# Reading an antibody interface on a TumE protein

The target is a toxin-antitoxin system TumE family protein from Oculatella sp. LEGE 06141. Its site combines strands with loops that carry aromatic, polar and charged side chains.

Target: MLDGEIGCLGGLVIRVEKLIRIVSQDPQEPLVQTEWYAYNASLRNNHNIFRYDNQDEDFNFRLGHADPHHKHTFDWCTGNELSESPLWVGAEKWPTLGDVLHELEDWYWKHKELLSNPEDYPELDLR

Starting antibody Fv: VH: EVQLQQSGAELVKAGASVKLSCPASGLTSTNYKMHWVKQRPEQGLEWIGRIEPSKFIRKFDPKFQGKATITADTSSNTAYLQLSSLTSEDTAVYYCARLDDDGELYWGQGTTLTVSS VL: DIQMTQSSSSFSVSLGDRVTITCKATEDIDKNLAWYQQKPGSAPRLLISGASILETGVPSRFSGSGSGKDYTLSITSLQTEDVATYYCQQFKSSLWTFGGGTKLEIK

Predicted structure:
């Protein structure tokens, strides 16, 4: 279980949760598989910007979406999820953490003039 | 057994705001969605929106954006619906509905809101 | 937005009848449909999810079917306690939308 936060420019935060399972029975040649992940980009006030996850939507009355990989998008001023969200991104195109960091960096440069403390870094919260 | 005990009836003047509560008891799950549903007298059901507290996700029907705010207090296991700038069209029964991660759906008894001029 | 239409707002029925209530979506909802029963003064009760999955404690005389845009709720051998208003609801999108309701009335 991997869990933590990455502080970014402008007081932005990426919260990371990731469950990795070792699927090889050979300890000298371990194979790992990501079981589930969540990458959540937000402002410090917990107003989300975007979130990627593959978490099962079990509470859709027991009907799952065939593609579990999706992106949530938000109105960052209010923290409300947009009406067209979530977007299903496909099993072959879900992002790496690096992709998420680049997307948030692009977002920052587009919006930095609107942020209260654009030059701040949030404190790293280690778990 | 999960129970949702919604707050009592409200009589509020037009133009004011109101905050309705939906405290939960008998909880067996910490991962859930709380929905709010409006029903005007002798009318059908309208979905207002939902909150997923653990993910900080809130979502609304577009017709209620700007009218409704949904919040949750995890320490008291209570969800809230706030309605602003009340008009006669807001006179209705408001239900909370809790959808747990096992797919079980629980309804509150409803709160009657009457908006007076 | 996905809109849900129940073509009949009411039915006059007799006890013991087989009753069929229909619901049509504006787009394919792939069986992401729920049916609710509501009696006056009470909250809605979930009867069926996933178009055809009967919820625990719901009598077996209730059944659901359909696919794509077209769905039905059936009640065999109607009982007095089945007199209520019935709503369909889609959950294909992240927005819930309800049908306008179909009220059953005894002849």
């Amino acid at each position: 279980m991997l869990d933590g936060e990455i502080g970014c420019l402008g007081g932005l935060v990426i919260r990371v949760e990731k469950l990795i399972r070792i699927v090889s029975q050979d300890p000298q040649e371990p194979l790992v598989q990501t079981e589930w992940y969540a990458y959540n980009a937000s402002l410090r006030n917990n107003h989300n910007i975007f979130r990627y996850d593959n978490q099962d939507e079990d509470f859709n009355f027991r009907l799952g979406h065939a593609d579990p990989h999706h992106k949530h998008t938000f109105d960052w001023c209010t923290g409300n999820e947009l009406s067209e969200s979530p977007l299903w991104v496909g099993a072959e195109k879900w992002p790496t953490l690096g992709d998420v960091l680049h997307e948030l960096e692009d977002w920052y440069w587009k919006h930095k003039e609107l942020l209260s403390n654009p030059e701040d870094y949030p404190e790293l919260d280690l778990r | 057994e999960v129970q949702l005990q919604q707050s009592g009836a409200e009589l509020v003047k037009a133009g004011a705001s109101v905050k309705l509560s939906c405290p939960a008891s008998g909880l067996t799950s910490t991962n859930y969605k709380m929905h709010w549903v409006k029903q005007r007298p002798e009318q059908g059901l309208e979905w207002i929106g939902r909150i997923e507290p653990s993910k900080f996700i809130r979502k609304f029907d577009p017709k209620f954006q700007g009218k409704a705010t949904i919040t949750a207090d995890t320490s008291s296991n209570t969800a809230y619906l706030q309605l602003s700038s009340l008009t006669s069209e807001d006179t209705a029964v408001y239900y909370c509905a809790r959808l747990d991660d096992d797919g079980e759906l629980y309804w509150g008894q409803g709160t009657t809101l009457t908006v007076s001029s | 937005d996905i809109q849900m239409t129940q073509s009949s707002s009411s039915f006059s029925v007799s006890l013991g009848d087989r009753v069929t209530i229909t619901c049509k979506a504006t787009e394919d909802i792939d069986k992401n449909l729920a049916w609710y029963q509501q009696k006056p003064g009470s909250a809605p009760r979930l009867l069926i999810s996933g178009a055809s999955i009967l919820e625990t404690g719901v009598p077996s005389r209730f059944s659901g079917s359909g696919s794509g845009k077209d769905y039905t709720l059936s009640i065999t051998s109607l009982q007095t306690e089945d007199v209520a208003t019935y709503y369909c609801q889609q959950f294909k999108s992240s927005l819930w939308t309800f049908g306008g309701g179909t009220k059953l009335e005894i002849k």

HC marks the antibody's heavy chain and LC its light chain, each numbered sequentially; residues without either prefix belong to the target. All structures and effects here are computed, with each effect resting on a model's assessment of the interface and none on measurement. The starting design is the first lead.

## 1. HC K55R

HC K55, in CDR-H2, lies against the like-charged R51 and hydrogen-bonds to N48 through its backbone. What does arginine do here?

It is predicted to boost binding, and the mutant becomes the current lead. The N48 bond goes and R51 stays close, but arginine forms salt bridges with D53 and E57 and a hydrogen bond to H72. Its broad guanidinium group probably reaches partners that lysine misses.

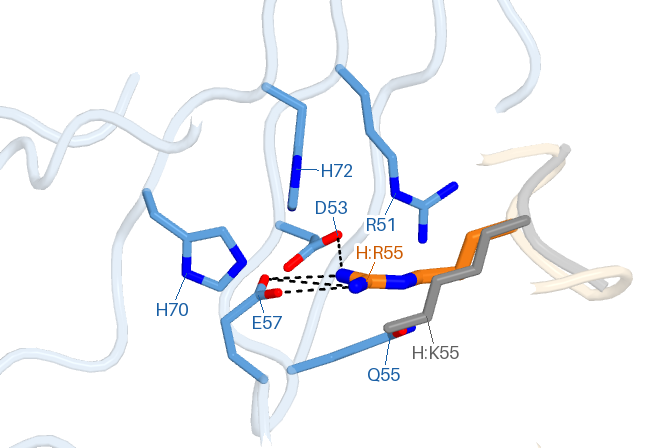
HC K55R is shown near R51, D53, E57 and H72, with the old side chain gray, the new one orange and target residues blue. Here and below, any dashes link polar atoms that lie close in one sampled model; the text counts only contacts that most of the models share.

## 2. HC N31F and HC L105F

HC N31 grazes F59, while HC L105, in CDR-H3, rests on F61. What happens when both become phenylalanine?

Predicted affinity is about the same, so the lead stands. HC F31 only brushes F59, and HC F105 gives up F61 for a faint contact with N60. Neither ring seems to find a snug fit.

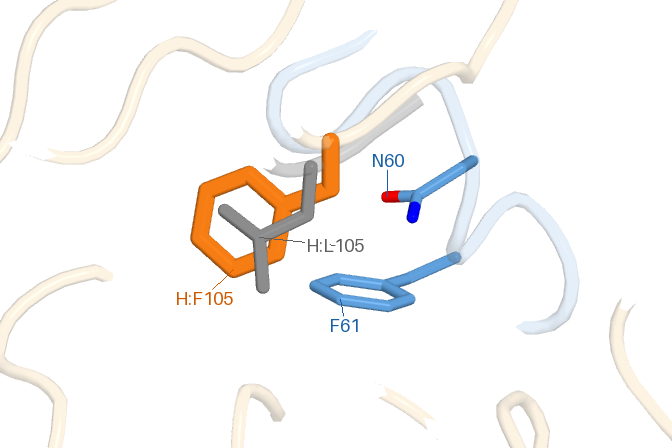
HC L105F is shown with N60 and F61.

## 3. HC K59D and HC L105I

HC K59 lies along E81 and S83 and hydrogen-bonds to the backbone of L82, S83 and S85; HC L105 contacts F61. How do aspartate and isoleucine fare in their places?

The mutant is far less likely to bind, by the model, which cannot place it reliably. Aspartate cannot donate lysine's hydrogen bonds and may repel E81, but isoleucine's different branching could also matter. Neither can be blamed alone, and both are dropped.

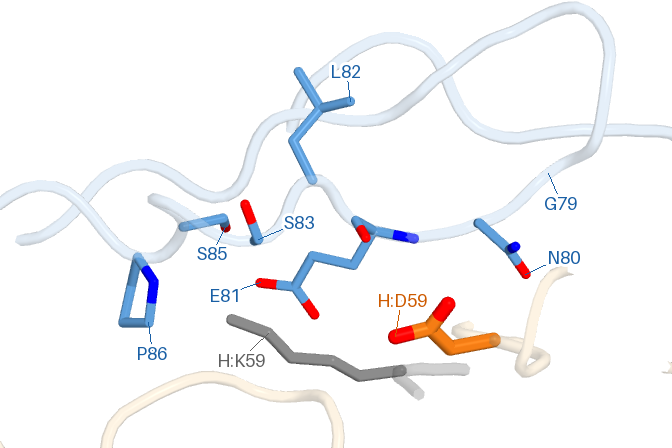
HC K59D is shown beside the target stretch from G79 to P86.

## 4. LC S49L and LC I53E

LC S49, a framework residue, touches F61, and LC I53 has no lasting contact. What follows from leucine at the first and glutamate at the second?

The pair is predicted to be harmless, with no gain worth keeping. Leucine lies against F59 and R62, while glutamate finds no partner. Other contacts with F59 come and go, perhaps cancelling out.

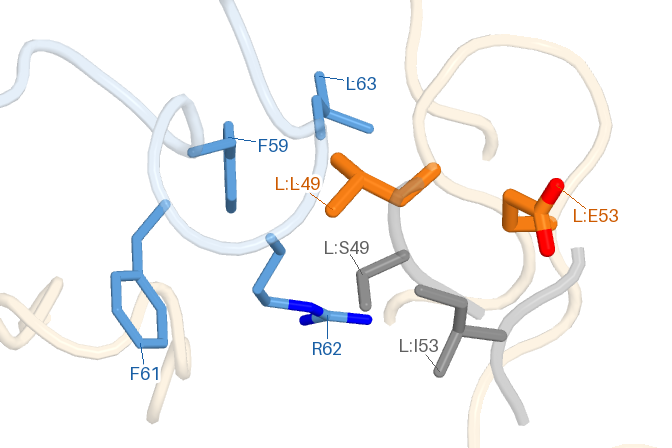
LC S49L and LC I53E are shown with F59, F61, R62 and L63.

## 5. HC R58K

HC R58 hydrogen-bonds to N80 and the T78 backbone, and pairs backbone to backbone with E81. Can lysine stand in?

Predicted binding hardly moves, and the lead keeps arginine. Only the backbone pairing survives at this position, suggesting that the side-chain bonds are dispensable.

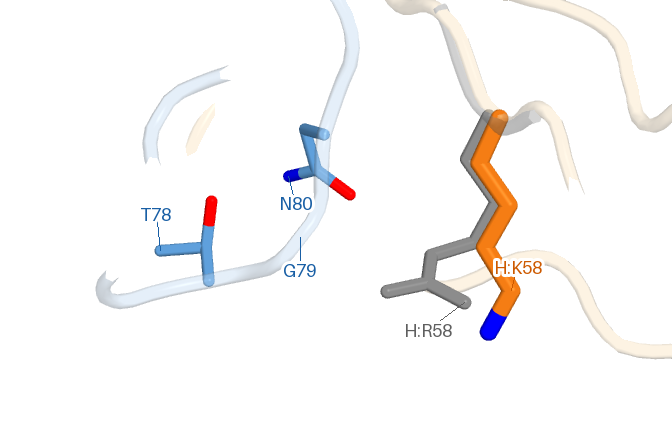
HC R58K is shown with T78, G79 and N80.

## 6. LC K92Y

LC K92, in CDR-L3, makes no consistent target contact. What does tyrosine change?

Predicted affinity stays level, and the substitution is set aside. Its backbone hydrogen-bonds to R62, but HC E104 and LC E55 lose their salt bridges to that residue, possibly an even trade.

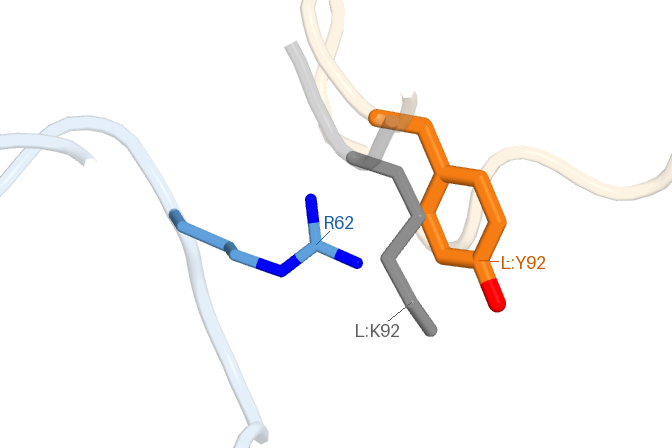
LC K92Y is shown with R62.

## 7. LC S93D

Neighboring LC S93 also lacks a stable partner. How does a negative charge fare?

It is predicted to be harmless but no help, leaving the lead unchanged. Aspartate skims S85, P86 and W88, none of which offers an opposite charge, and LC S94 loses its bond to the S85 backbone.

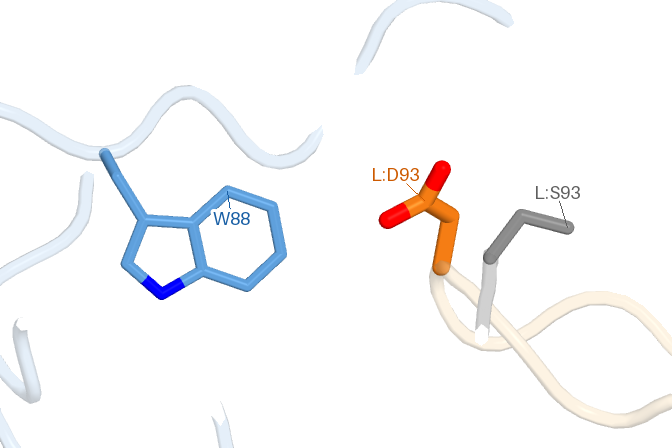
LC S93D is shown with W88.

## 8. HC L105R

HC L105 still leans on F61. What if it becomes arginine?

Predicted affinity is far lower, so leucine stays. Arginine holds no lasting target contact. Since the phenylalanine mutant also loses F61 without penalty, the likelier problem is a charge in hydrophobic surroundings.

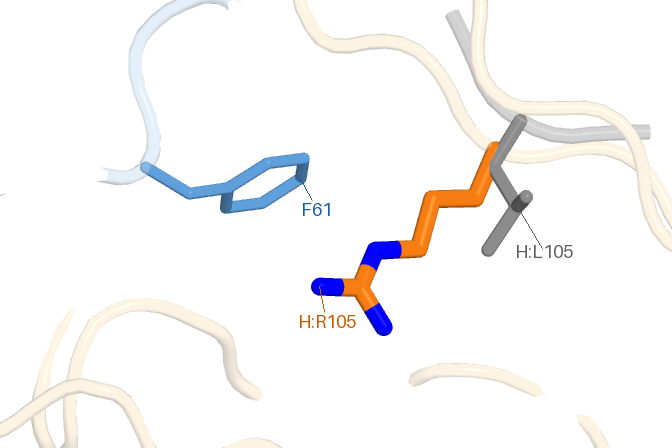
HC L105R is shown with F61.

## 9. LC E55W

LC E55, in CDR-L2, forms a salt bridge with R62. How does tryptophan compare?

The mutant is about as likely to bind, by the model, and is not adopted. The ring lies against F61 and R62, so packing apparently makes up for the lost charge pair.

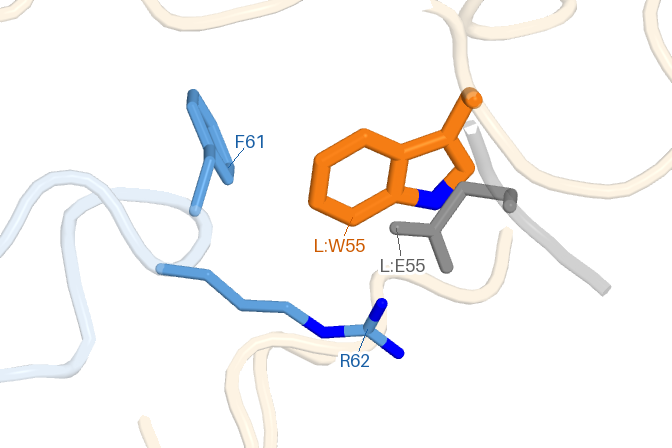
LC E55W is shown with F61 and R62.

## 10. HC F56L and LC I53Q

HC F56 bonds to N48 through its backbone, and LC I53 has no regular partner. What do leucine and glutamine bring, respectively?

They leave predicted binding much as it is, and the lead stands. Leucine touches N46 and keeps the N48 bond, which needs no particular side chain. Glutamine remains unengaged.

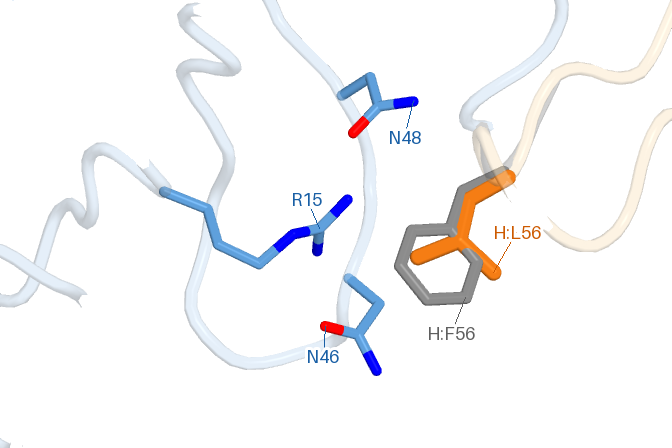
HC F56L is shown with R15, N46 and N48.

## 11. HC R55W

HC R55 pairs with D53 and E57, bonds to H72 and sits against R51. What happens with tryptophan?

The substitution is predicted to be helpful, and this mutant becomes the current lead. The antibody shifts, and the ring settles on the strand residues R15, E17, A38, N40 and R51. The backbone bond to N48 returns, and HC S54 gains one to R15.

A broad, neutral ring can cover this surface without repelling R51, which plausibly outweighs the lost salt bridges. Lysine, arginine and tryptophan together suggest a preference for larger, flatter groups.

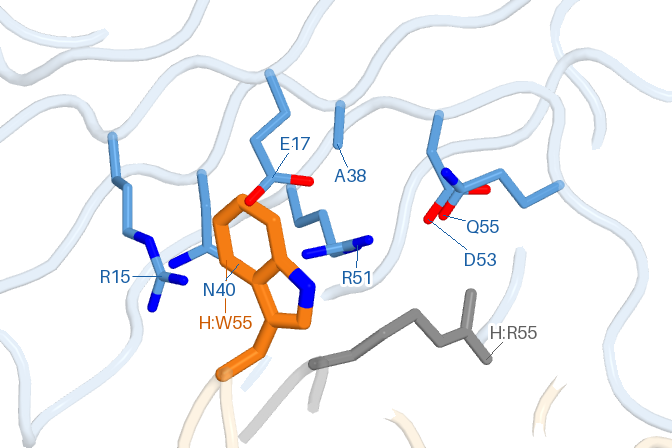
HC R55W is shown with R15, E17, A38, N40 and R51.

## 12. LC L95I

LC L95, in CDR-L3, has no persistent contact with the target. Does its branching matter?

Predicted affinity is essentially unchanged, and leucine is retained. Isoleucine is equally unengaged, which probably explains the indifference.

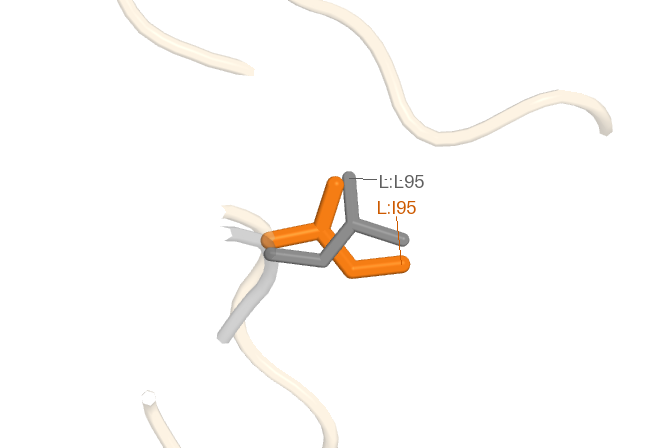
LC L95I is shown with no target residue near enough to draw.

## 13. LC K92Y

LC K92 still lacks a partner in the shifted pose. What does tyrosine do in this setting?

Again it is predicted to be harmless, and is not kept. The ring now meets L63 and H65, but LC L46 and LC S49 lose touch with F59, perhaps offsetting the gain.

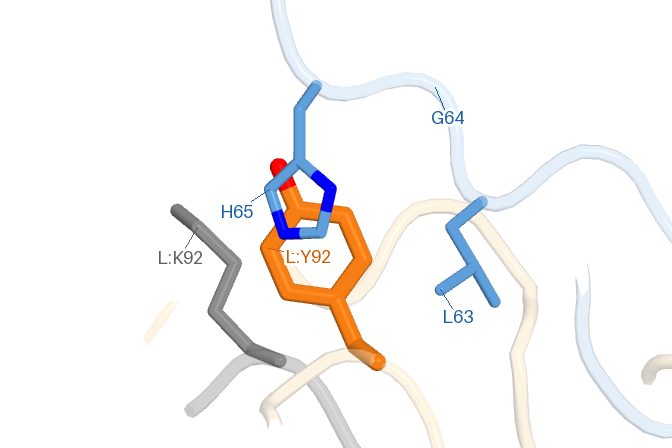
LC K92Y is shown with L63, G64 and H65.

## 14. HC F56N

HC F56 now rests on N45 and N46, alongside its backbone bond to N48. What is the effect of asparagine?

Predicted binding holds steady, so the lead is unchanged. The ring's packing disappears while the N48 bond persists, again suggesting that the backbone matters most here.

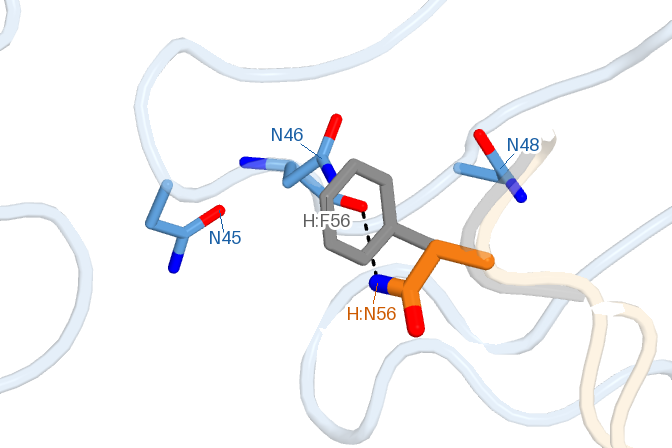
HC F56N is shown with N45, N46 and N48.

## 15. HC F56N and LC N32G

HC F56 contacts N45, N46 and N48, while LC N32, in CDR-L1, hydrogen-bonds to N60 and touches L63. What if asparagine at the first is joined by glycine at the second?

Predicted affinity is higher, and both substitutions enter the current lead. HC N56 keeps the N48 bond and adds one to the N46 backbone. Glycine scarcely reaches F61, but LC K31 and LC I53 now pack on that ring, and LC K92 bonds to the L63 backbone.

Removing a side chain may let the target loop nestle closer. Because HC F56N alone is neutral, glycine seems to make the difference, though it may need its partner.

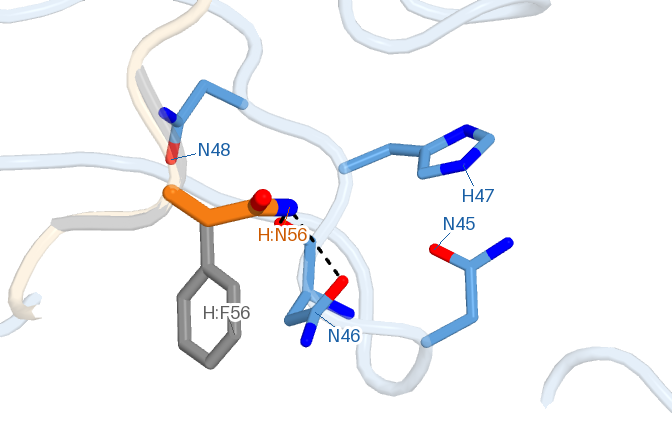
HC F56N is shown with N45, N46, H47 and N48.

## 16. LC S49K

LC S49 lies against F59. How does lysine fare?

It is predicted to diminish binding, and serine stays. Lysine touches F59 and F61, but the LC K31 contact with F61 and the LC K92 bond to L63 vanish. The leucine mutant is tolerated in an earlier lead, so the cause may be lysine's charge or reach disturbing the loop's new fit.

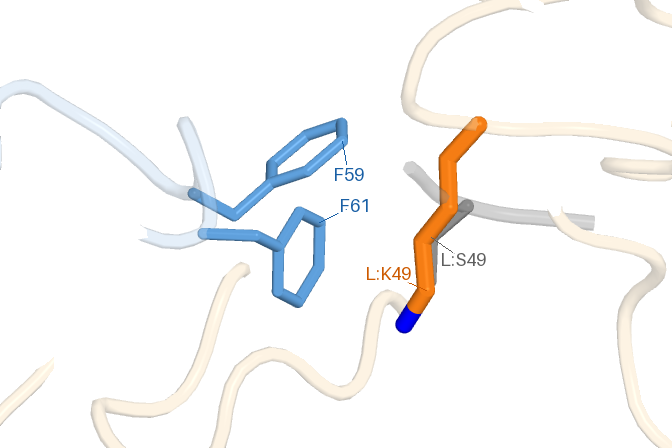
LC S49K is shown with F59 and F61.

## What this target wants

The best design is mutant 15, carrying HC K55W, HC F56N and LC N32G. Its modelled interface is confident, and its predicted affinity is far higher than the starting design's.

Final design: VH: EVQLQQSGAELVKAGASVKLSCPASGLTSTNYKMHWVKQRPEQGLEWIGRIEPSWNIRKFDPKFQGKATITADTSSNTAYLQLSSLTSEDTAVYYCARLDDDGELYWGQGTTLTVSS VL: DIQMTQSSSSFSVSLGDRVTITCKATEDIDKGLAWYQQKPGSAPRLLISGASILETGVPSRFSGSGSGKDYTLSITSLQTEDVATYYCQQFKSSLWTFGGGTKLEIK

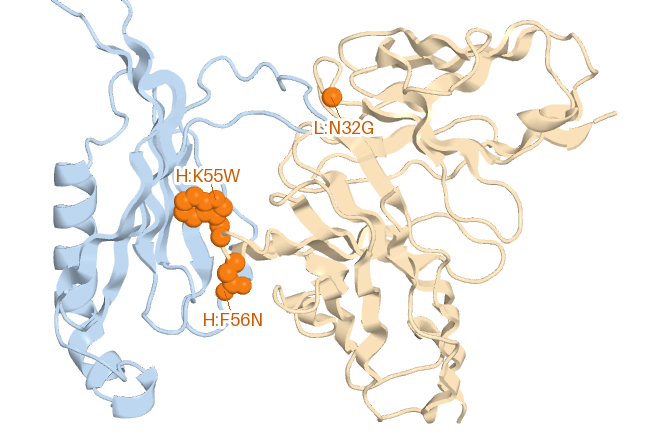
The final complex shows the target in pale blue, the antibody in pale orange and side chains that differ from the start as orange spheres.

Along CDR-H2, the predictions favor a broad, neutral aromatic at HC 55, covering the strands around R15 and R51. HC 56 and HC 58 accept other side chains while their backbones hold N48 and E81. Lysine is the safer choice at HC 59, where it bonds to the backbone of L82 and S85.

Around the loop bearing F59, F61 and L63, they favor largely hydrophobic packing, supplied by HC L99, HC L105, LC L46, LC I53, LC F91 and LC W96. They also favor the room left by glycine at LC 32, at least alongside HC N56.

They argue against arginine at HC 105, lysine at LC 49, and HC K59D combined with HC L105I. Extra contacts at the rim, as with tyrosine at LC 92, bring no predicted gain by themselves.